# Changing a nanobody against an HTH cro/C1-type protein

The target is an HTH cro/C1-type domain-containing protein from Lentilactobacillus diolivorans.

Target sequence: MDITMSETTDMINELSREDPQFAKGIQHYRQQYRCADAIEKLRKRAKLTQTQLGDLVGAPQSAVARWERGDANITMKTLEKIAEATHTQLDIKFVKDNE

Starting nanobody, numbered sequentially like the target: DVQLVESGGGLVQAGGSLGLSCAASGTFFDDGELGWYRQAPGKQREMVATSLNIFFTAYADSAKGRFTISRDNAKNTVYLQMNSLKPEDTAVYYCNYAVEPVPGTVYDYWGQGTQVTVSS

Co-folded model of the target and the binder:
């Protein structure tokens, strides 16, 4: 029997209310995944391959692939280069605990 | 399927403000990308502002500091507040919802567009 995305979300929210350390861990994981997700979306909207983005920001294709998988932390300097390469300005929202 | 309906377009003087909204009929995935694009006559459609996810928002260079995107997932609605409008902002504005529920398969949904005209 498969657990739906809604049921998984409800379980995570319940655990987060009961355990502050679990809540912090989930928040950090979501932040790292969201960064990887944002990079991939920016690259694709700019119609760049991973190699082309890498060339623009001074990184090999393998590094871009790792960023987009969430396998490595990315620096703010590299995010700025990606924003510049995709002709965008990024806003990063830090959500307050009660939001 | 998701259907998107924009509203709030119209005629406004340069320097003025206008708020756009886009209501969706259907379910947003939490990881869905919600954005505003525009197409001026004789030009290609271009991104204006996109909520890539709840932590990252991308603005075109021409829009940063003047335009603000926001999303209300409870109402399945995304907004674009446009301030300090210029005649070059004249375009049809489109709402976009993009989602990849299965890896490798992206669904793009577009609204019908709403006209924004900024007079000099």
């Amino acid at each position: 029997m498969d657990i739906t995305m809604s049921e998984t979300t409800d379980m995570i929210n319940e655990l987060s209310r009961e355990d502050p350390q679990f809540a912090k861990g989930i928040q950090h994981y979501r932040q790292q995944y969201r960064c990887a997700d944002a990079i991939e979306k920016l690259r694709k909207r700019a119609k760049l391959t991973q190699t082309q983005l890498g060339d623009l920001v001074g990184a090999p294709q393998s590094a871009v692939a790792r960023w987009e998988r969430g396998d490595a932390n990315i620096t703010m300097k590299t995010l700025e280069k990606i924003a510049e390469a995709t002709h965008t300005q990024l806003d990063i929202k830090f959500v307050k605990d009660n939001e | 399927d998701v259907q998107l309906v924009e509203s709030g377009g119209g005629l406004v003087q340069a320097g003025g403000s206008l708020g756009l909204s886009c209501a969706a009929s259907g379910t947003f995935f939490d990881d869905g990308e919600l954005g505003w694009y525009r197409q001026a006559p004789g030009k290609q459609r271009e991104m204006v502002a996109t909520s890539l996810n709840i932590f990252f928002t991308a603005y075109a260079d021409s829009a940063k500091g003047r335009f603000t995107i926001s999303r209300d997932n409870a109402k399945n609605t995304v907004y674009l507040q446009m301030n300090s409008l210029k005649p070059e902002d004249t375009a049809v504005y489109y709402c976009n919802y993009a989602v990849e529920p299965v890896p490798g398969t992206v669904y793009d949904y577009w609204g019908q567009g709403t006209q924004v005209t900024v007079s000099s």

All structures and binding changes here are computer predictions, not laboratory measurements.

## N53Y

N53, in the binder's CDR2, rests against target R34 and hydrogen-bonds to its backbone and to target D37. The tyrosine mutant is far inferior to the starting design by the score. It has no reliable docking position, perhaps because a bulky ring cannot reproduce the small amide's bonds.

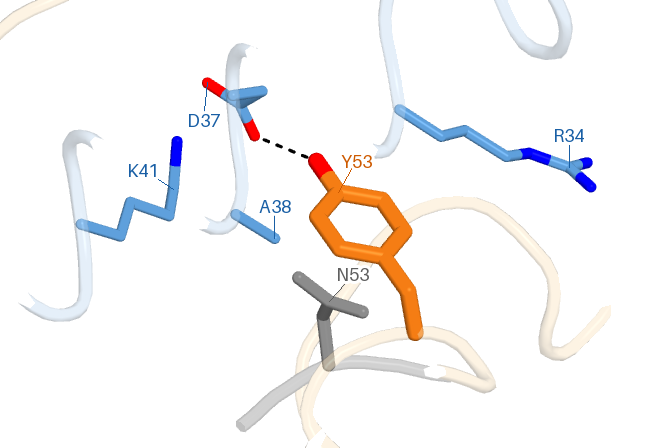
N53Y beside target R34 and D37, with the old side chain gray, the new one orange and target residues blue. Only one of the repeated predictions is pictured each time, with dashes for its possible hydrogen bonds; only those that persist from model to model count as bonds in the text.

## L52E

Binder L52 lies against A38, K41 and L42 of a target helix, and its backbone hydrogen-bonds to K41. With glutamate, the mutant comes out far behind in the prediction. Its placement is uncertain. Despite the nearby lysine, this largely nonpolar patch probably suits a charge poorly.

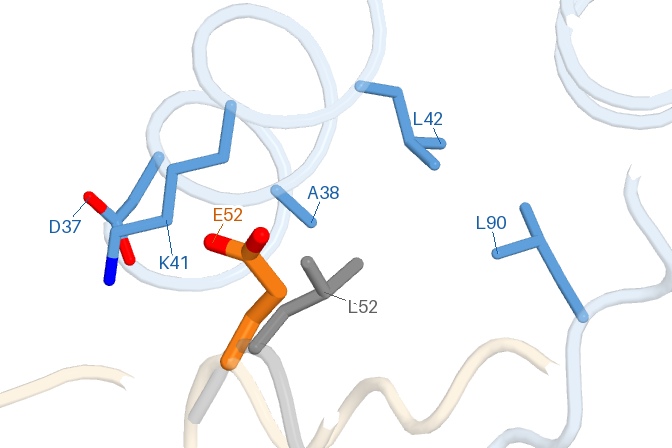
L52E overlaid on the earlier pose, near target A38, K41 and L42.

## L52V and Y59L

This mutant shortens the same leucine and replaces binder Y59, which touches target D91 and bonds backbone to backbone with target Q89. It is far inferior by the score and finds no dependable pose. Valine may fall short of the helix, though either change could be responsible.

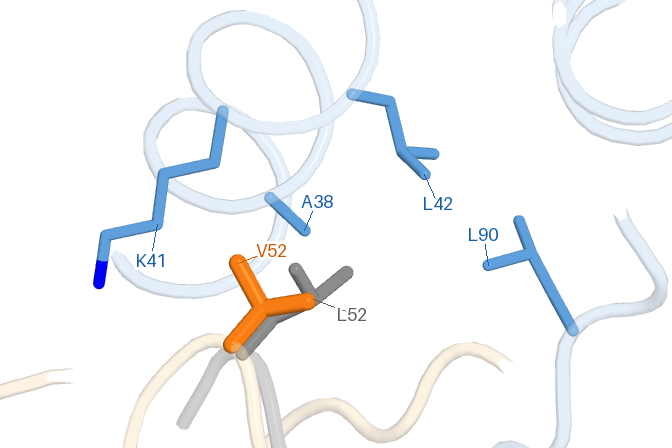
L52V overlaid on the earlier pose, near target A38, K41 and L42.

## Y59S and D108E

Binder Y59 becomes serine, while D108 in CDR3, which only grazes target R45, lengthens to glutamate. The prediction puts the mutant about level with the start, which remains the running best.

S59 loses the D91 contact but keeps the Q89 bond, which needs no particular side chain. E108 forms a salt bridge with R45. Either the effects cancel or neither matters much.

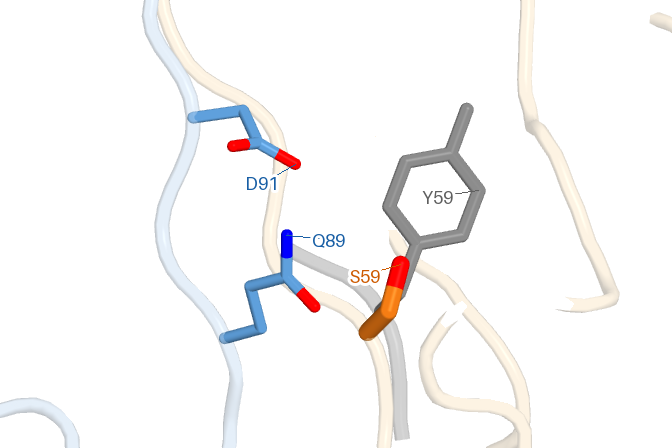
Y59S beside target Q89 and D91.

## I54L and F55A

Binder I54 brushes target R34 and K93. Its neighbor F55 leans on target R34 and V95 and shares a backbone hydrogen bond with K93. The mutant comes out ahead in the prediction and becomes the running best, so both changes carry forward.

L54 takes over the V95 contact, while A55 keeps R34 and the backbone bond. Elsewhere, binder E100 gains a salt bridge with target K44. The ring appears dispensable when leucine covers V95, but neither change can be credited alone.

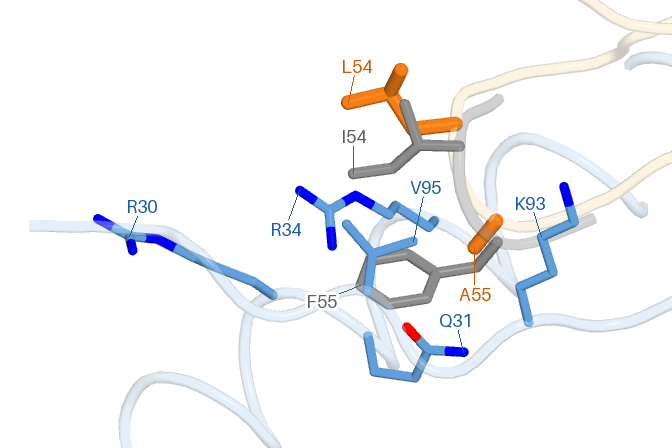
I54L and F55A near target R34, K93 and V95.

## A55V

The binder's new A55, touching target R34 and bonded to K93, grows to valine. By the score, this is inferior to the running best. V55 keeps both contacts, but binder A58 loses touch with target T88. A branch so near the backbone may nudge this stretch of CDR2 out of position.

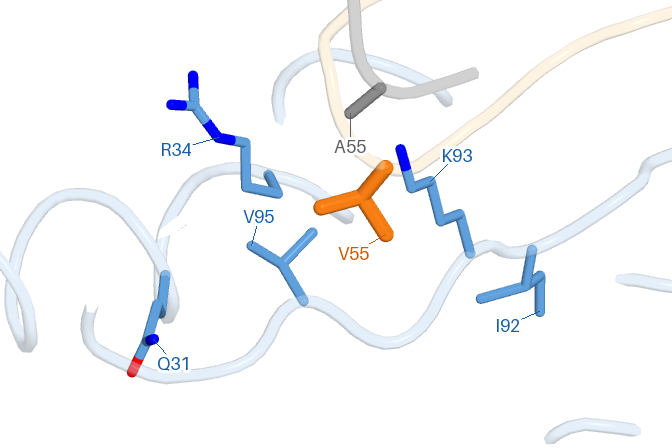
A55V near target R34 and K93.

## D31I and N53M

In the running best, D31 of CDR1 bonds through its backbone to target K41, and N53 still holds target R34 and D37. Making both hydrophobic leaves the mutant far behind in the prediction. No trustworthy pose emerges. Methionine cannot supply the amide's hydrogen bonds, a plausible cause, although isoleucine may contribute.

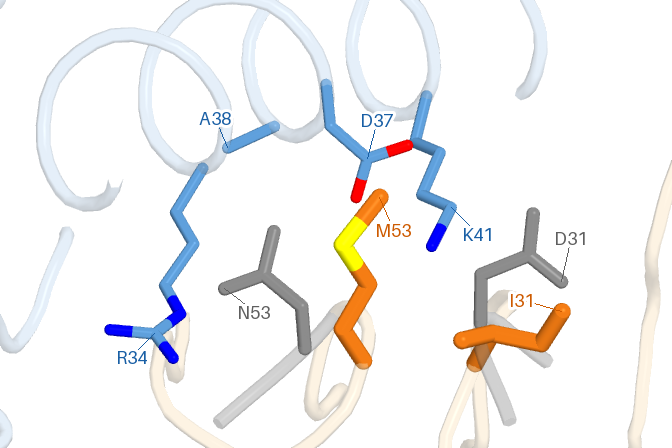
D31I and N53M overlaid on the earlier pose, near target R34, D37 and K41.

## D31E and L52Q

Binder D31, bonded to target K41, lengthens, and L52, against target A38, K41 and L42, turns polar. The result is far inferior by the score, with no settled docking. Glutamine may suit the nonpolar patch as poorly as glutamate, but its effect is not isolated.

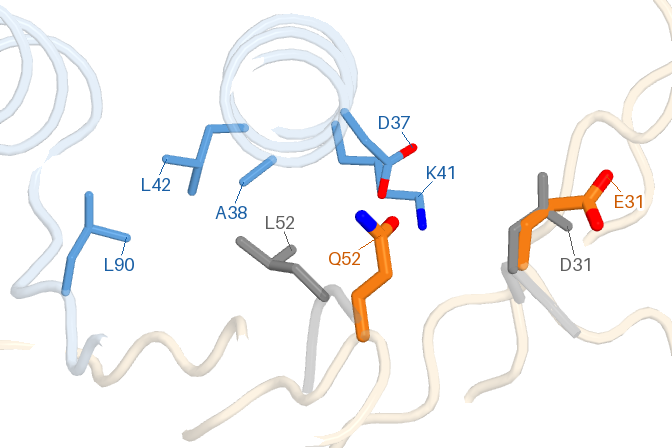
D31E and L52Q overlaid on the earlier pose, near target A38, K41 and L42.

## N53D and Y59H

Binder N53, the partner of target R34 and D37, becomes acidic, and Y59, bonded to target Q89, becomes histidine. This mutant falls far behind in the prediction and cannot be placed reliably. Aspartate has nearly asparagine's shape, but lacks its hydrogen-bond donor and would put a negative charge beside D37. That makes it the likelier cause.

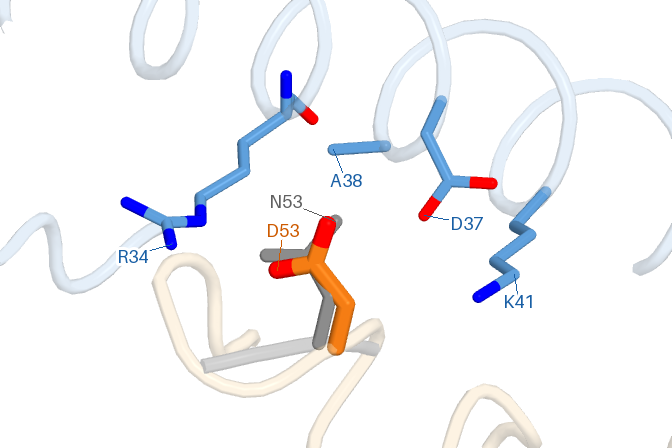
N53D overlaid on the earlier pose, near target R34 and D37.

## L52A

Alanine trims away most of binder L52, the side chain against target A38, K41 and L42. The mutant is far inferior by the score. Its pose is unresolved. Since alanine adds no polarity, the patch seems to need filling as well as nonpolar chemistry.

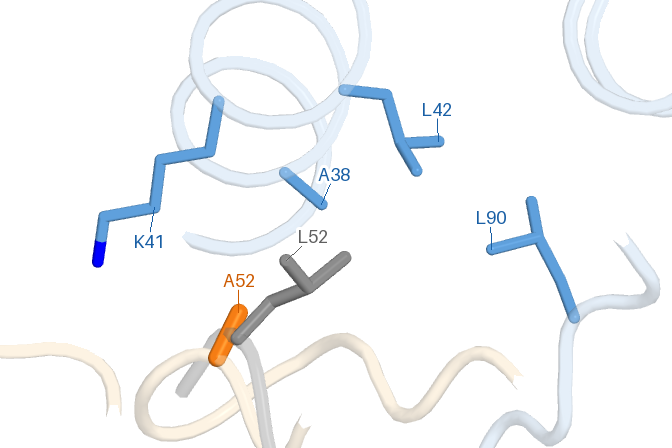
L52A overlaid on the earlier pose, near target A38, K41 and L42.

## A58D and N96G

Binder A58 sits against target T88, and N96 in CDR3 hydrogen-bonds to target R45. With aspartate and glycine in their places, the mutant comes out far behind in the prediction. No convincing complex forms. Crowding a charge against the target strand could explain this, as could removing the bond to R45.

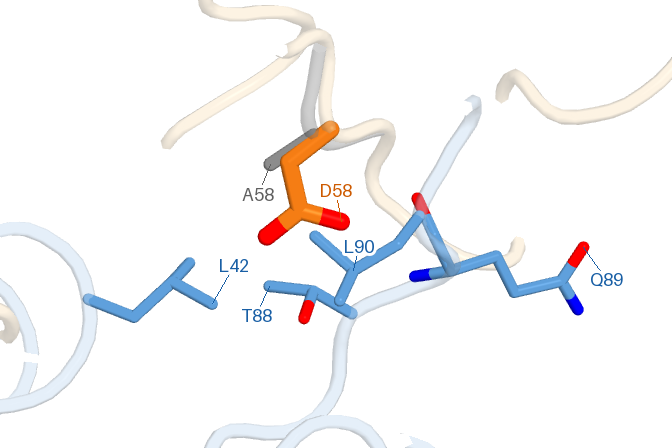
A58D overlaid on the earlier pose, near target T88, Q89 and L90.

## D31Y and N53Y

Tyrosines replace binder D31, bonded to target K41, and N53, bonded to target R34 and D37. By the score the mutant is far inferior, and its docking is uncertain. N53Y alone did the same to the starting design, so this says little about position 31.

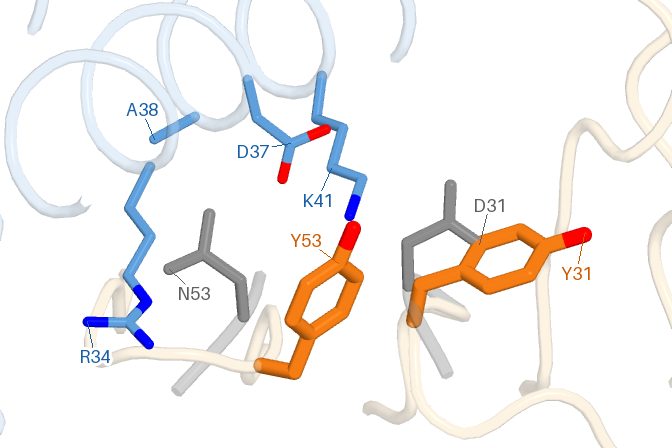
D31Y and N53Y overlaid on the earlier pose, near target R34, D37 and K41.

## D31T and F56Y

Binder D31, with its K41 bond, becomes threonine. F56, nestled among R34, C35 and A38 of the target helix and I92 of its strand, gains a hydroxyl. The prediction leaves this mutant far behind, without a credible pose. The pocket may lack room or a partner for the hydroxyl, though D31T could share the blame.

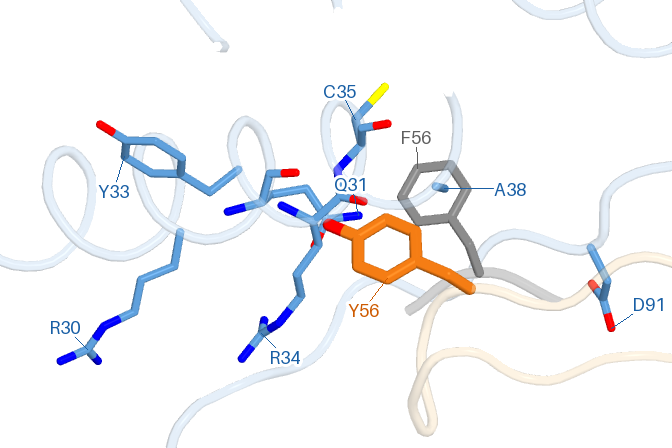
F56Y overlaid on the earlier pose, near target R34, C35 and A38.

## A98R

A98 in the binder's CDR3 makes only marginal contact with target R45. The arginine mutant is superior by the score, and it takes over as the running best.

R98 sits near the like-charged R45, which would ordinarily be unfavorable. Meanwhile, binder D31 regains a salt bridge with target R34 that the starting design had. The benefit may be indirect, as the local contacts do not explain it.

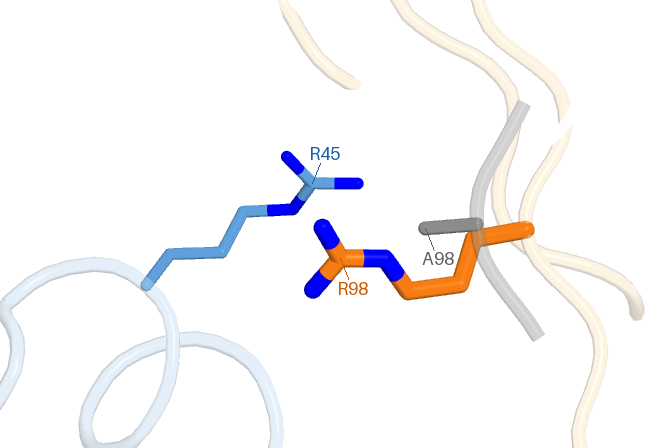
A98R beside target R45.

## T57L and Y59T

Binder T57 and Y59 make backbone hydrogen bonds with D91 and Q89 of the target strand. Changing them to leucine and threonine gives about the same score, and the running best stands.

Both bonds survive, and L57 reaches target K93. Binder D61 trades its hydrogen bond with target Q89 for a backbone bond with H87. Because the strand pairing uses main-chain atoms, these side chains probably have some freedom.

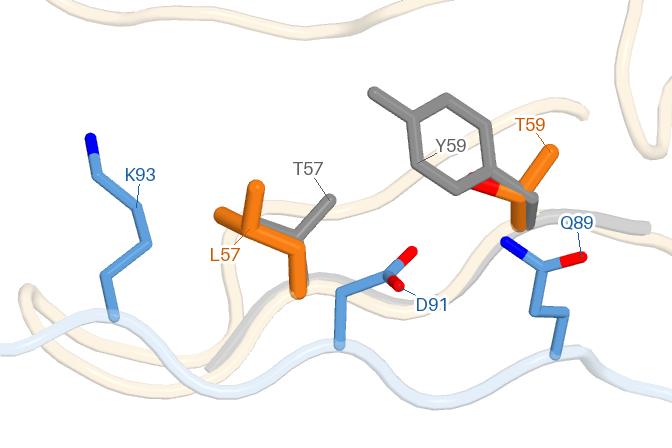
T57L and Y59T along target Q89, D91 and K93.

## D31N and N96R

Binder D31, now salt-bridged to target R34, loses its charge, and N96, bonded to target R45, becomes arginine. The mutant ends up far behind in the prediction.

The pose shifts. N31 has only a backbone bond to target K41, R96 finds no stable partner, and binder E33 loses its close contact with K41. Removing an acid and adding a base probably both sit badly with this positive surface.

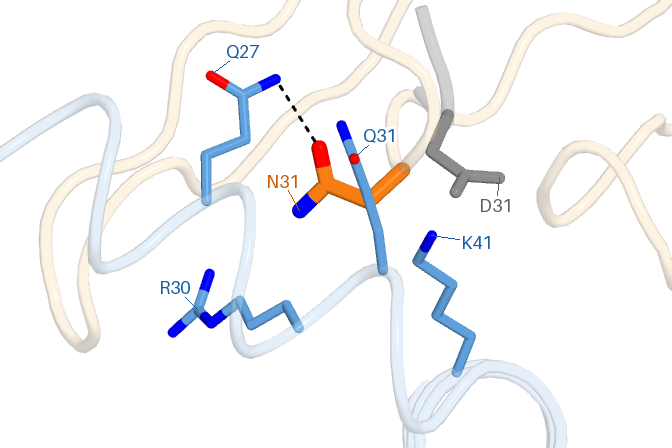
D31N with the old binder overlaid on the new pose, near target R30 and K41.

## D31E and Y59Q

Binder D31, paired with target R34, lengthens to glutamate, while Y59, bonded to target Q89, becomes glutamine. This mutant is inferior by the score.

E31 keeps the salt bridge and engages target R30 and K41, and Q59 keeps its backbone bond. Binder A58 loses target T88, as it did with A55V. That may signal a poorer fit along the strand, but the cause is unclear.

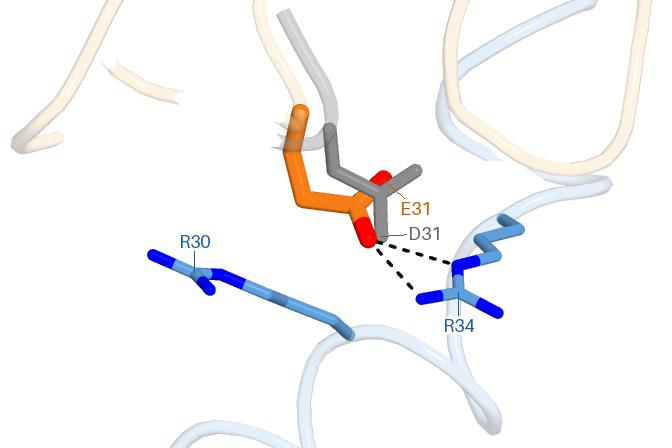
D31E with the old binder overlaid on the new pose, near target R30 and R34.

## E33D and Y59T

E33 in the binder's CDR1 lies against target K41 and R45, forming a salt bridge with the latter. It shortens to aspartate, while Y59, bonded to target Q89, becomes threonine. The mutant comes out ahead in the prediction, and both changes are kept.

D33 retains the K41 contact and the salt bridge, and T59 its backbone bond. Binder T50 now touches R45, and D61 again switches from Q89 to H87. The shorter acid may let R45 settle closer. Y59T earlier gave a tie alongside T57L, which points toward E33D without isolating it.

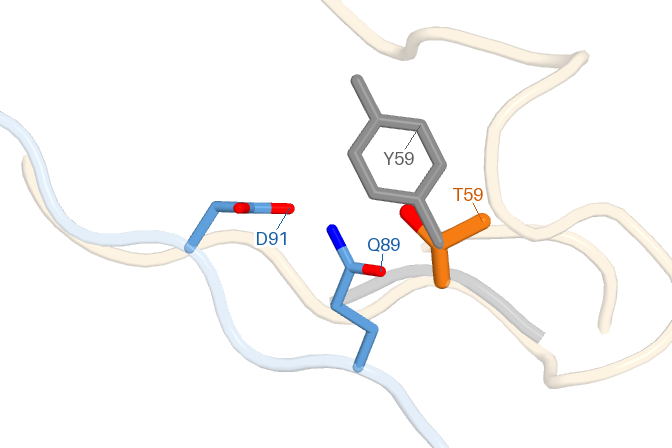
Y59T beside target Q89 and D91.

## What this target wants from a binder

The best design overall carries E33D, I54L, F55A, Y59T and A98R. It is far superior to the start by the score, and its interface is predicted with confidence.

Final sequence: DVQLVESGGGLVQAGGSLGLSCAASGTFFDDGDLGWYRQAPGKQREMVATSLNLAFTATADSAKGRFTISRDNAKNTVYLQMNSLKPEDTAVYYCNYRVEPVPGTVYDYWGQGTQVTVSS

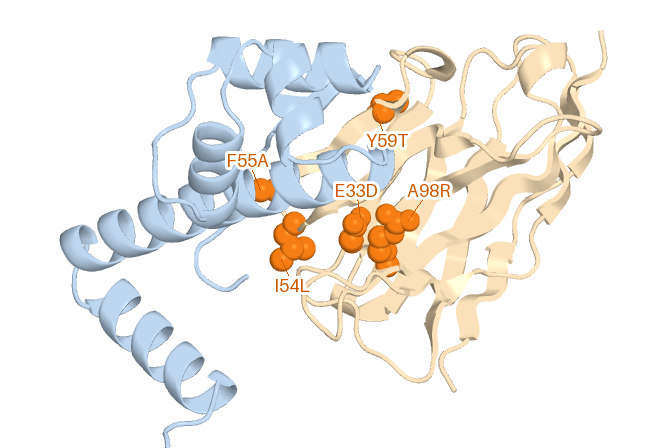
The final complex, with the target pale blue, the binder pale orange and side chains that differ from the start as orange spheres.

The predictions favor an interface built around CDR2. Binder position 52 wants leucine against target A38, K41 and L42, and 53 wants asparagine for its bonds to R34 and D37. Every mutant altering either falls far behind. Phenylalanine at 56 and alanine at 58 also look worth keeping, though they were only changed in pairs.

Binder positions 55, 57 and 59 join the target's K93, D91 and Q89 through their backbones, and 57 and 59 accept some variety. Leucine at 54 with alanine at 55 is the favored combination near target V95.

Around this core, the predictions favor aspartates at binder 31 and 33, facing target R34 and R45, and asparagine at 96 to bond with R45. Arginine at 98 is also favored, despite its charge. They argue against small or polar residues at 52, bulk or negative charge at 53 and valine at 55, and more tentatively against charge at 58 or 96.